Designing a minibinder against a DUF3037 domain-containing protein

A tryptophan stands out at the binding site of our target, a DUF3037 domain-containing protein. It sits beside a histidine in a helix, offering both a broad nonpolar ring and a hydrogen bond donor.

The target sequence is: MPARCSFDYAIVRVVPRVEREEFVNAGVILFCLAQDFLAARVELDRERVRALFPGVDLPLVEEHLAALSRVAAGGEGSGPIGGLSLRERFHWLVAPRSTVIQVGPVHSGVCEVPAQALEKLLDRMVRTAPDPRR

The starting binder, 92 residues long, is: SPNLTQKEKRELQLKKQALMDEIYVEMLKKFKELFKGLFPDGVDEDKMLRDPNAFGAENLPPVNEDVTLEEIAESRKKAAKILNKKIKEAQQ

Predicted structure:
């Protein structure tokens, strides 16, 4: 049986007007130290974000969201943060911010395959599709 | 920068973010250096970093539409003050 690992995760939020504190979930960051896993998956619902603020700069938001995925992956083209260790990159990714891209609280779970846990969290927390188990 | 196009504003925001990210990395490296000097016998830096406010980076200016390049440039001075405060707290 594959080994279970504990993981930490946080939900990525787009907050189009920070002072209003309204947001749309737009991704998941998941970290499992035991399996050397760190990923940030982002999926922006442009229609829902524009409904909150029609004047939002969606290309800029998308660039900031894509940068999270690159930082999590690390390596070439991931910018200054991407050269840090896995733990340090996770710390930066989930840090509290008052900008258009924010993250929710860090939560913990247990899984066998972090990438599958990440996909399940995307389905439950970010996507609006019906639950396939129904 | 009074009459920037939307594209130029976006490019400026990305530049501001990259500069702040460089400052964040410099701050983290300095913090680790100073922290090792205080606790040379193997304090686990990764355990310490579980605190989201461990070295005070949350006190740097947010990279929003209003922050200026001058404010970002001054952030190195703020970073030094923040780190000194955190190190003094750790000594107690």
């Amino acid at each position: 049986m594959p080994a279970r690992c504990s993981f930490d995760y946080a939900i990525v939020r787009v907050v189009p007007r920070v002072e209003r504190e309204e947001f749309v979930n737009a991704g998941v960051i998941l970290f499992c130290l035991a399996q050397d896993f760190l990923a940030a998956r982002v999926e922006l619902d442009r229609e829902r974000v524009r409904a909150l603020f029609p004047g939002v700069d969606l290309p800029l938001v998308e660039e900031h969201l894509a940068a999270l995925s690159r930082v999590a992956a690390g390596g070439e083209g991931s910018g200054p943060i991407g050269g840090l260790s896995l733990r340090e990159r996770f710390h930066w990714l989930v840090a509290p911010r008052s900008t258009v891209i924010q993250v929710g609280p860090v939560h913990s779970g247990v899984c066998e395959v972090p990438a599958q846990a990440l996909e399940k969290l995307l389905d439950r927390m970010v996507r609006t599709a019906p639950d396939p188990r129904r | 920068s009074p009459n920037l196009t939307q594209k130029e504003k976006r490019e400026l925001q990305l530049k501001k973010q990259a500069l702040m990210d460089e400052i964040y990395v410099e701050m983290l490296k300095k913090f680790k250096e100073l922290f090792k000097g205080l606790f040379p016998d193997g304090v686990d830096e990764d355990k310490m970093l579980r605190d989201p406010n461990a070295f005070g980076a949350e006190n740097l200016p947010p990279v929003n539409e209003d922050v200026t390049l001058e404010e970002i440039a001054e952030s190195r001075k703020k970073a030094a003050k923040i780190l000194n405060k955190k190190i003094k707290e750790a000594q107690q």

All structures and binding effects here come from computation, not measurement. The binder's first helix runs from target D57 and L60 to target I81, L84 and W92, while its second meets target R87, E88 and H91. Each variant is built on, and compared with, the baseline, the best design so far. Residues belong to the binder unless marked as the target's.

The combination Q13->A, Y24->W and A54->E is worth a look, because it is predicted to impair binding severely. In the baseline, Q13 rests against target L60, while Y24 touches target I81 and W92 and hydrogen-bonds to target H91. The mutations remove Q13's reach and Y24's hydroxyl, but the variant cannot be placed reliably, so the cause stays open.

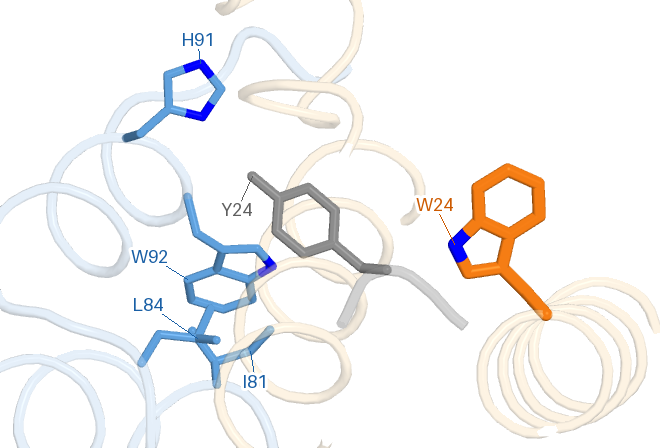
Y24->W overlaid on the baseline pose, with the old side chain gray, the new one orange, and target I81, L84, H91 and W92 blue. The close-ups each come from a single predicted structure, whose polar contacts are dashed; the text counts only contacts that most of the models share.

With Q6->K, Q13->E and Y24->W, predicted binding worsens sharply. Q6 normally hydrogen-bonds to target D57, and glutamate at 13 would put a charge beside the nonpolar target L60. Either substitution could matter, as could the larger ring; no dependable complex emerges to separate them.

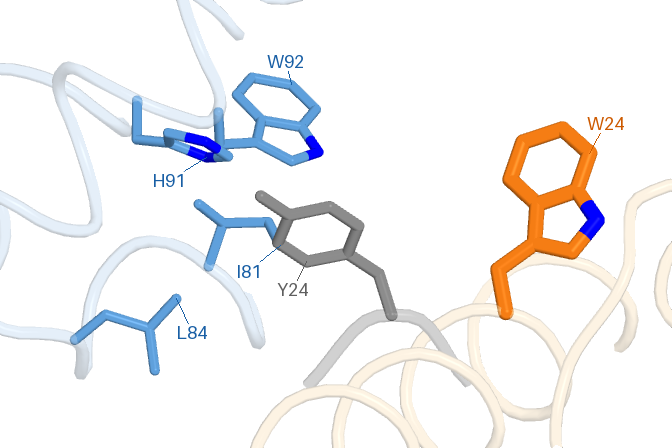
Y24->W overlaid on the baseline pose, near target I81, L84, H91 and W92.

The K15->A, Y24->W and A57->E variant is a far weaker predicted binder than the baseline. Neither K15 nor A57 steadily touches the target, and the new arrangement is uncertain. Tryptophan is common to these losses, but it is never tested alone, so we cannot assign it the blame.

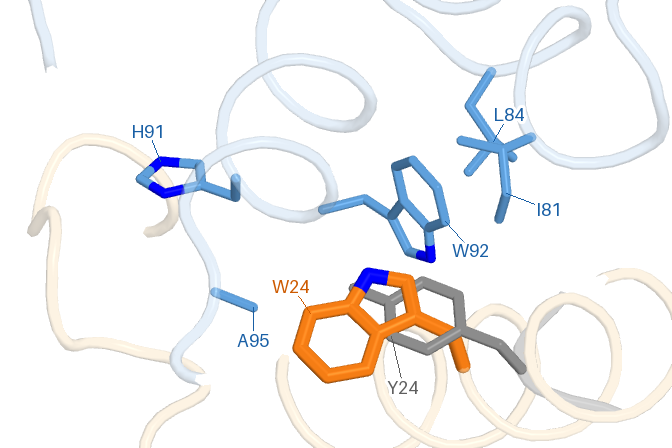
Y24->W among target I81, L84, H91, W92 and A95.

The L28->Q variant is expected to bind much less avidly than the baseline. L28, on the first helix, lies against target L84 and E88. Glutamine leaves the binder without a settled position, suggesting that a polar amide is a poor partner for the target's leucine.

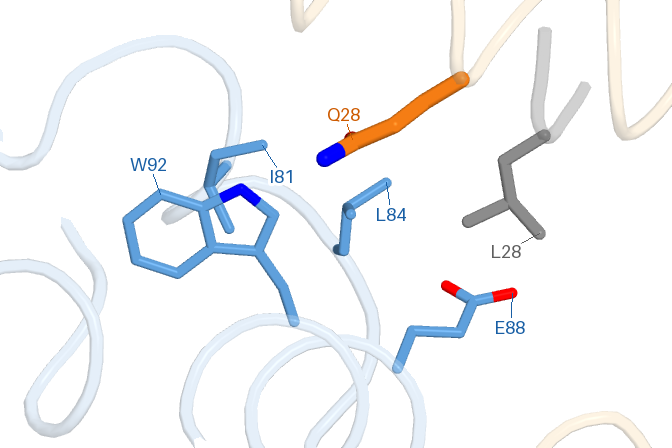
L28->Q overlaid on the baseline pose, near target I81, L84, E88 and W92.

Together, L14->A, A18->S and V25->A merit attention, because they greatly impair modelled binding. L14 normally meets target L60 and E63, A18 grazes target P80, and V25 covers target P80, I81 and L84. Trimming this first-helix face plausibly removes too much nonpolar surface, though the new contacts are unresolved.

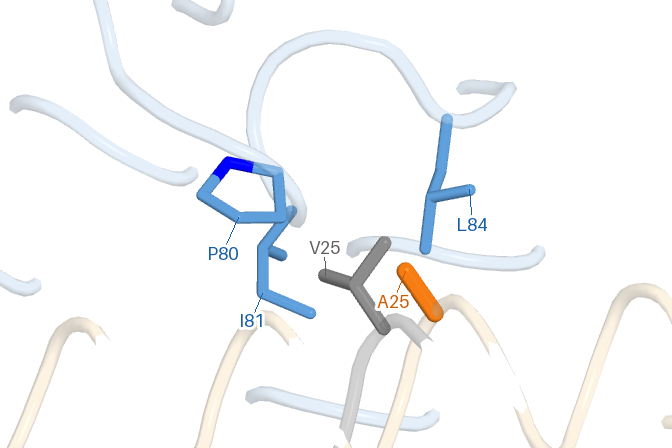
V25->A beside target P80, I81 and L84.

For Y24->M, L28->F and D51->S, computed binding worsens greatly. Methionine lacks the ring that meets target I81 and W92, and phenylalanine may crowd target L84. D51's hydrogen bond to target H91 involves backbone, making serine's effect hard to judge without a trustworthy structure.

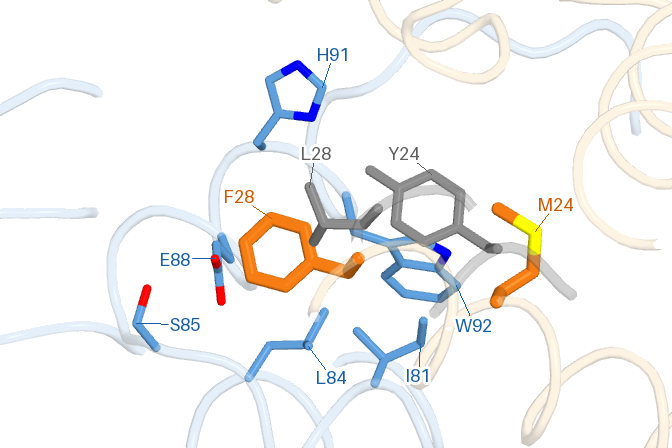
L28->F and Y24->M overlaid on the baseline pose, near target I81, L84, E88, H91 and W92.

The K9->R, D21->N and Y24->W variant is a far stronger predicted binder, and becomes the baseline. W24 gives up tyrosine's hydrogen bond but spreads across target I81, H91, W92 and A95. Position 21 loses its charge and its contact with target P80, staying against target I81. Position 9 has no steady partner before or after. Elsewhere, F55 gains a backbone hydrogen bond with target H91, E45 meets target E88, and Q6 touches target D57 without its former hydrogen bond. Given the earlier losses, the larger ring may need a neutral neighbour at 21, but the credit belongs to the whole set.

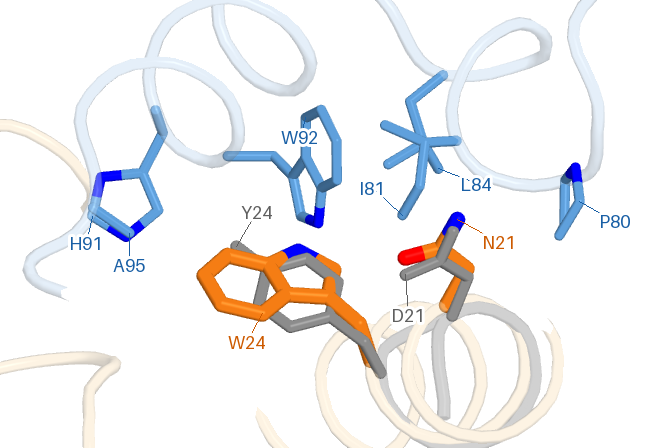
Y24->W and D21->N among target P80, I81, L84, H91, W92 and A95.

The Q13->A, M20->A and E22->V variant is expected to bind far less avidly than this new baseline. Its placement is unclear. Losing Q13's contact with target L60 is one possible cause, although M20, with no steady contact, and E22, which only brushes target P80, cannot be excluded.

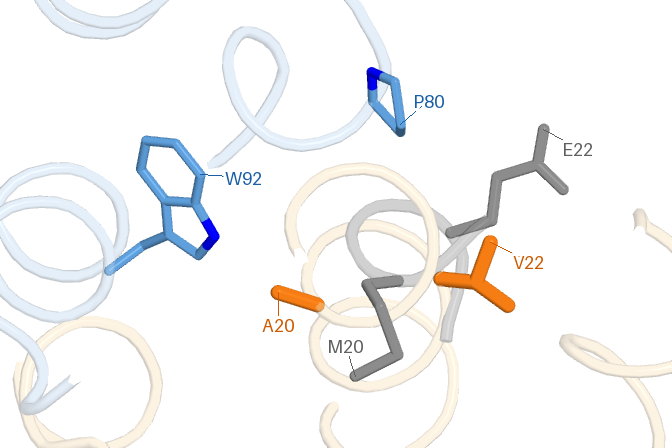
E22->V and M20->A overlaid on the baseline pose, near target P80 and W92.

The set R10->Y, L49->I and F55->H is instructive, because it severely impairs predicted binding. Tyrosine cannot reproduce R10's salt bridge to target D57. On the second helix, the other mutations may disturb L49's fit against target R87, E88 and H91 and F55's backbone hydrogen bond. No reliable complex distinguishes these possibilities.

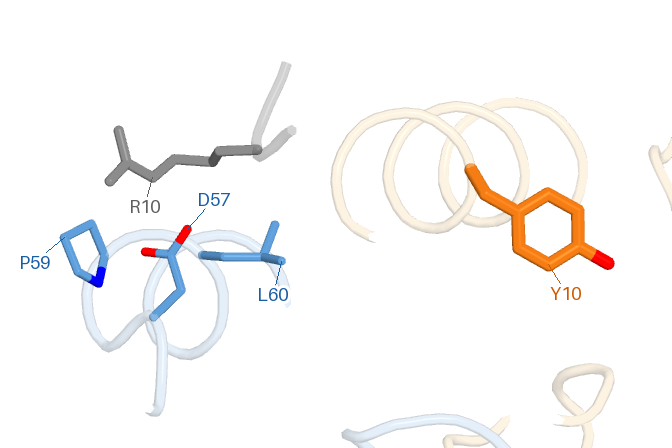
R10->Y overlaid on the baseline pose, near target D57, P59 and L60.

With M20->A alone, modelled binding worsens sharply. The binder loses its defined placement although M20 has no steady target partner, so contacts do not explain the result. This mutation could by itself account for the earlier loss alongside Q13->A and E22->V.

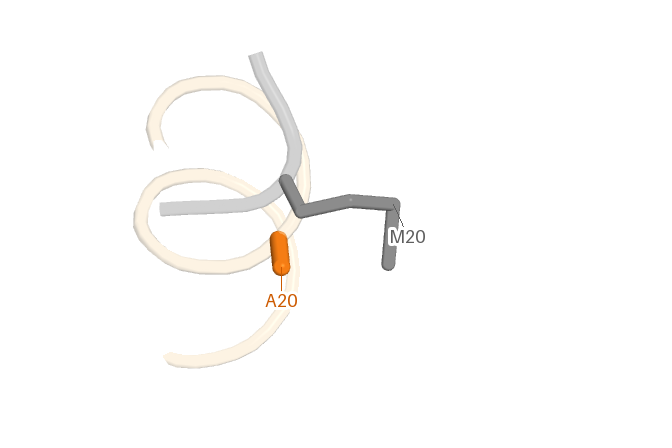
M20->A, with no target residue close enough to draw.

The R10->N, N21->V and K32->Y variant is a much weaker predicted binder than the baseline. It removes the positive charges that pair with target D57 and E88, and replaces the amide beside target I81. Losing those salt bridges may explain why it finds no convincing fit.

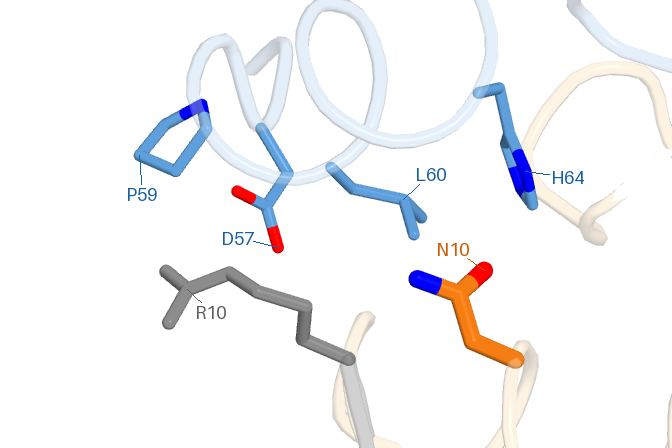
R10->N overlaid on the baseline pose, near target D57, P59, L60 and H64.

The K29->P variant is expected to bind far less avidly. K29 makes no lasting target contact, yet the complex becomes uncertain. Proline lacks the backbone NH that a helix needs, so it probably distorts the stretch carrying L28 and K32.

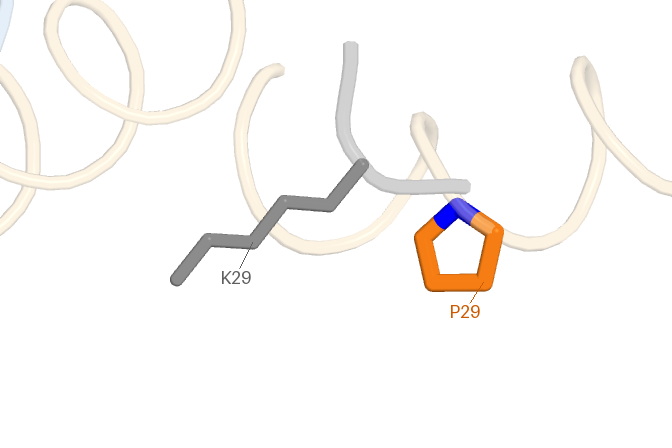
K29->P overlaid on the baseline pose, with no target residue near enough to draw.

The combination W24->Y, L38->K and A57->E deserves a look, because it greatly impairs computed binding. Tyrosine offers less surface to target I81, H91, W92 and A95, which may matter. However, the structure is unresolved, and the other mutations could act indirectly from positions without steady contacts.

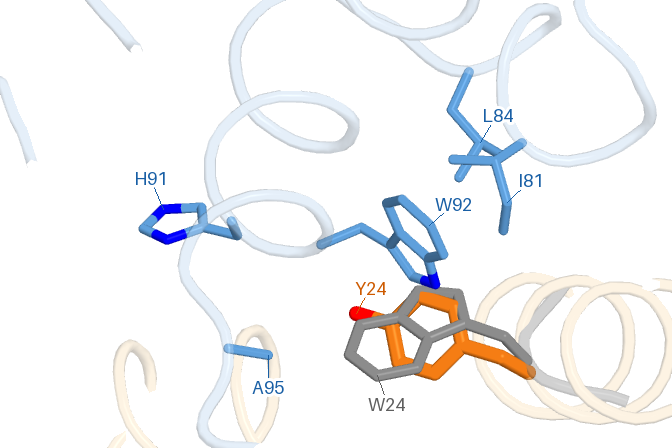
W24->Y among target I81, L84, H91, W92 and A95.

For R10->Y, Q17->V and L28->I, predicted binding falls steeply. The charge facing target D57 disappears, while the residues against target H64 and L84 become beta-branched, a shape less comfortable in helices. Any of these could underlie the variant's uncertain placement.

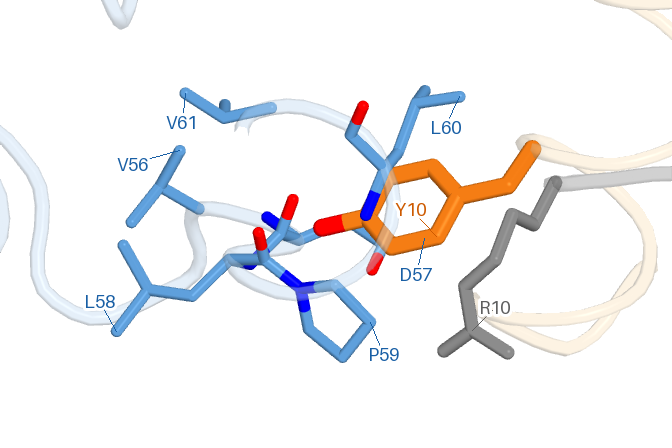
R10->Y overlaid on the baseline pose, near target V56 through V61.

The L28->V variant is a weaker predicted binder than the baseline. Valine still reaches target L84 and E88, but L49 loses target H91 and E45 leaves target E88, while R50 meets target R87. A shorter nonpolar side chain seems to preserve the patch while altering how the second helix sits.

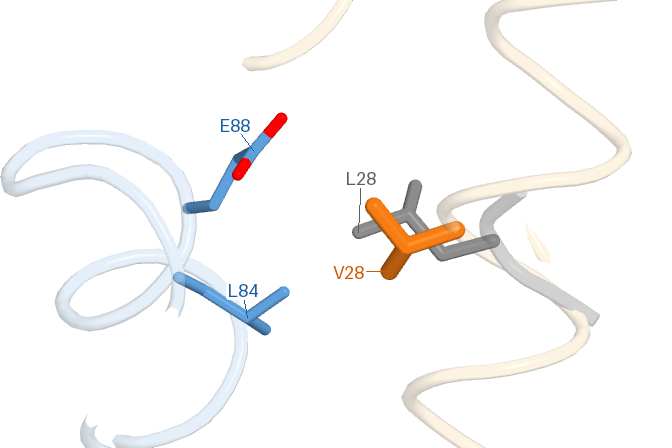
L28->V beside target L84 and E88.

The Q6->A variant is expected to bind much less avidly. Alanine loses touch with target D57 and the binder shifts, separating Q17 from target H64 and E65 from target T99, and breaking F55's backbone hydrogen bond with target H91. Q6 may help align the whole interface.

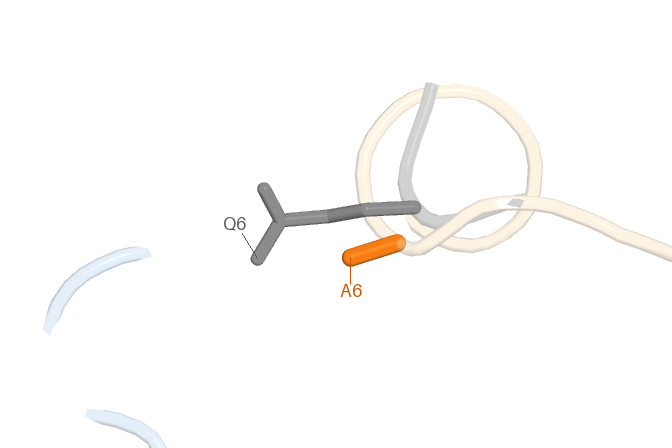
Q6->A with the old binder laid onto the new pose, and no target residue near enough to draw.

P52->M is worth a look, because it improves predicted binding, and it joins the baseline. Neither residue at this second-helix position steadily touches the target. Instead, N21 now rests against and hydrogen-bonds to target W92, W24 trades target A95 for target L84, and V25 releases target I81 and L84. Removing proline's backbone constraint may let the binder settle differently.

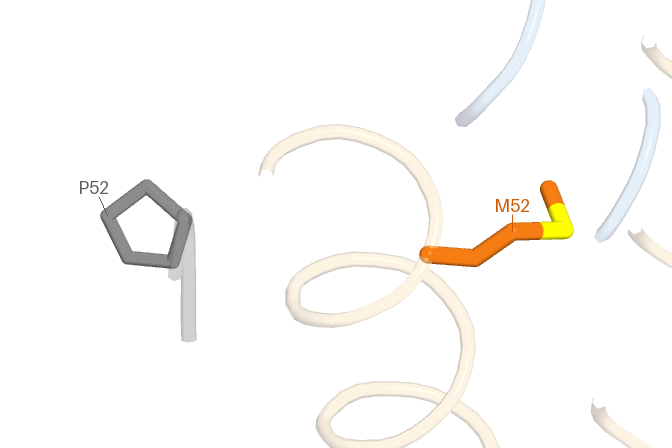
P52->M with the old binder laid onto the new pose, and no target residue near enough to draw.

The best design carries K9->R, D21->N, Y24->W and P52->M. Its interface is confidently modelled, and it is predicted to bind far better than the start.

Its sequence is: SPNLTQKERRELQLKKQALMNEIWVEMLKKFKELFKGLFPDGVDEDKMLRDMNAFGAENLPPVNEDVTLEEIAESRKKAAKILNKKIKEAQQ

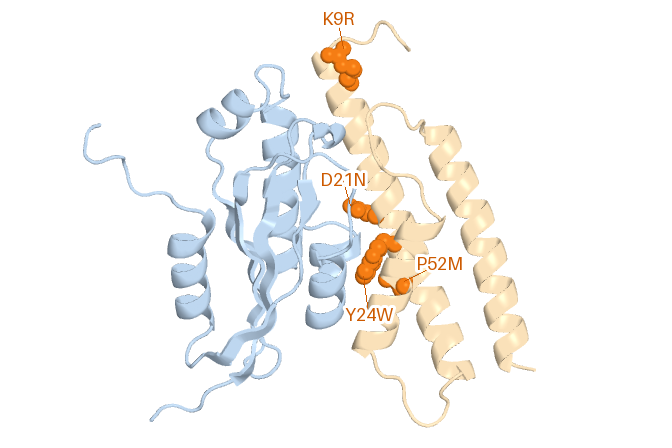
The final complex, with the target pale blue, the binder pale orange and the mutated side chains as orange spheres.

What does this target want? At the centre, the predictions favor tryptophan at 24 against target I81, L84 and W92, together with a neutral amide at 21 that hydrogen-bonds to target W92; these arrive with R9, and their separate contributions are unknown. At 28 they favor leucine over shorter or polar side chains. Along the first helix, the favored design keeps Q6 beside target D57, Q13 and L14 against target L60, and positive charges at 10 and 32 for target D57 and E88. On the second, acidic E45 and D46 pair with target R87, nonpolar L49 lies against target H91, and methionine is preferred to proline at 52. The predictions argue against proline at 29 and against trimming Q6 or M20 to alanine, even though M20 makes no steady contact with the target.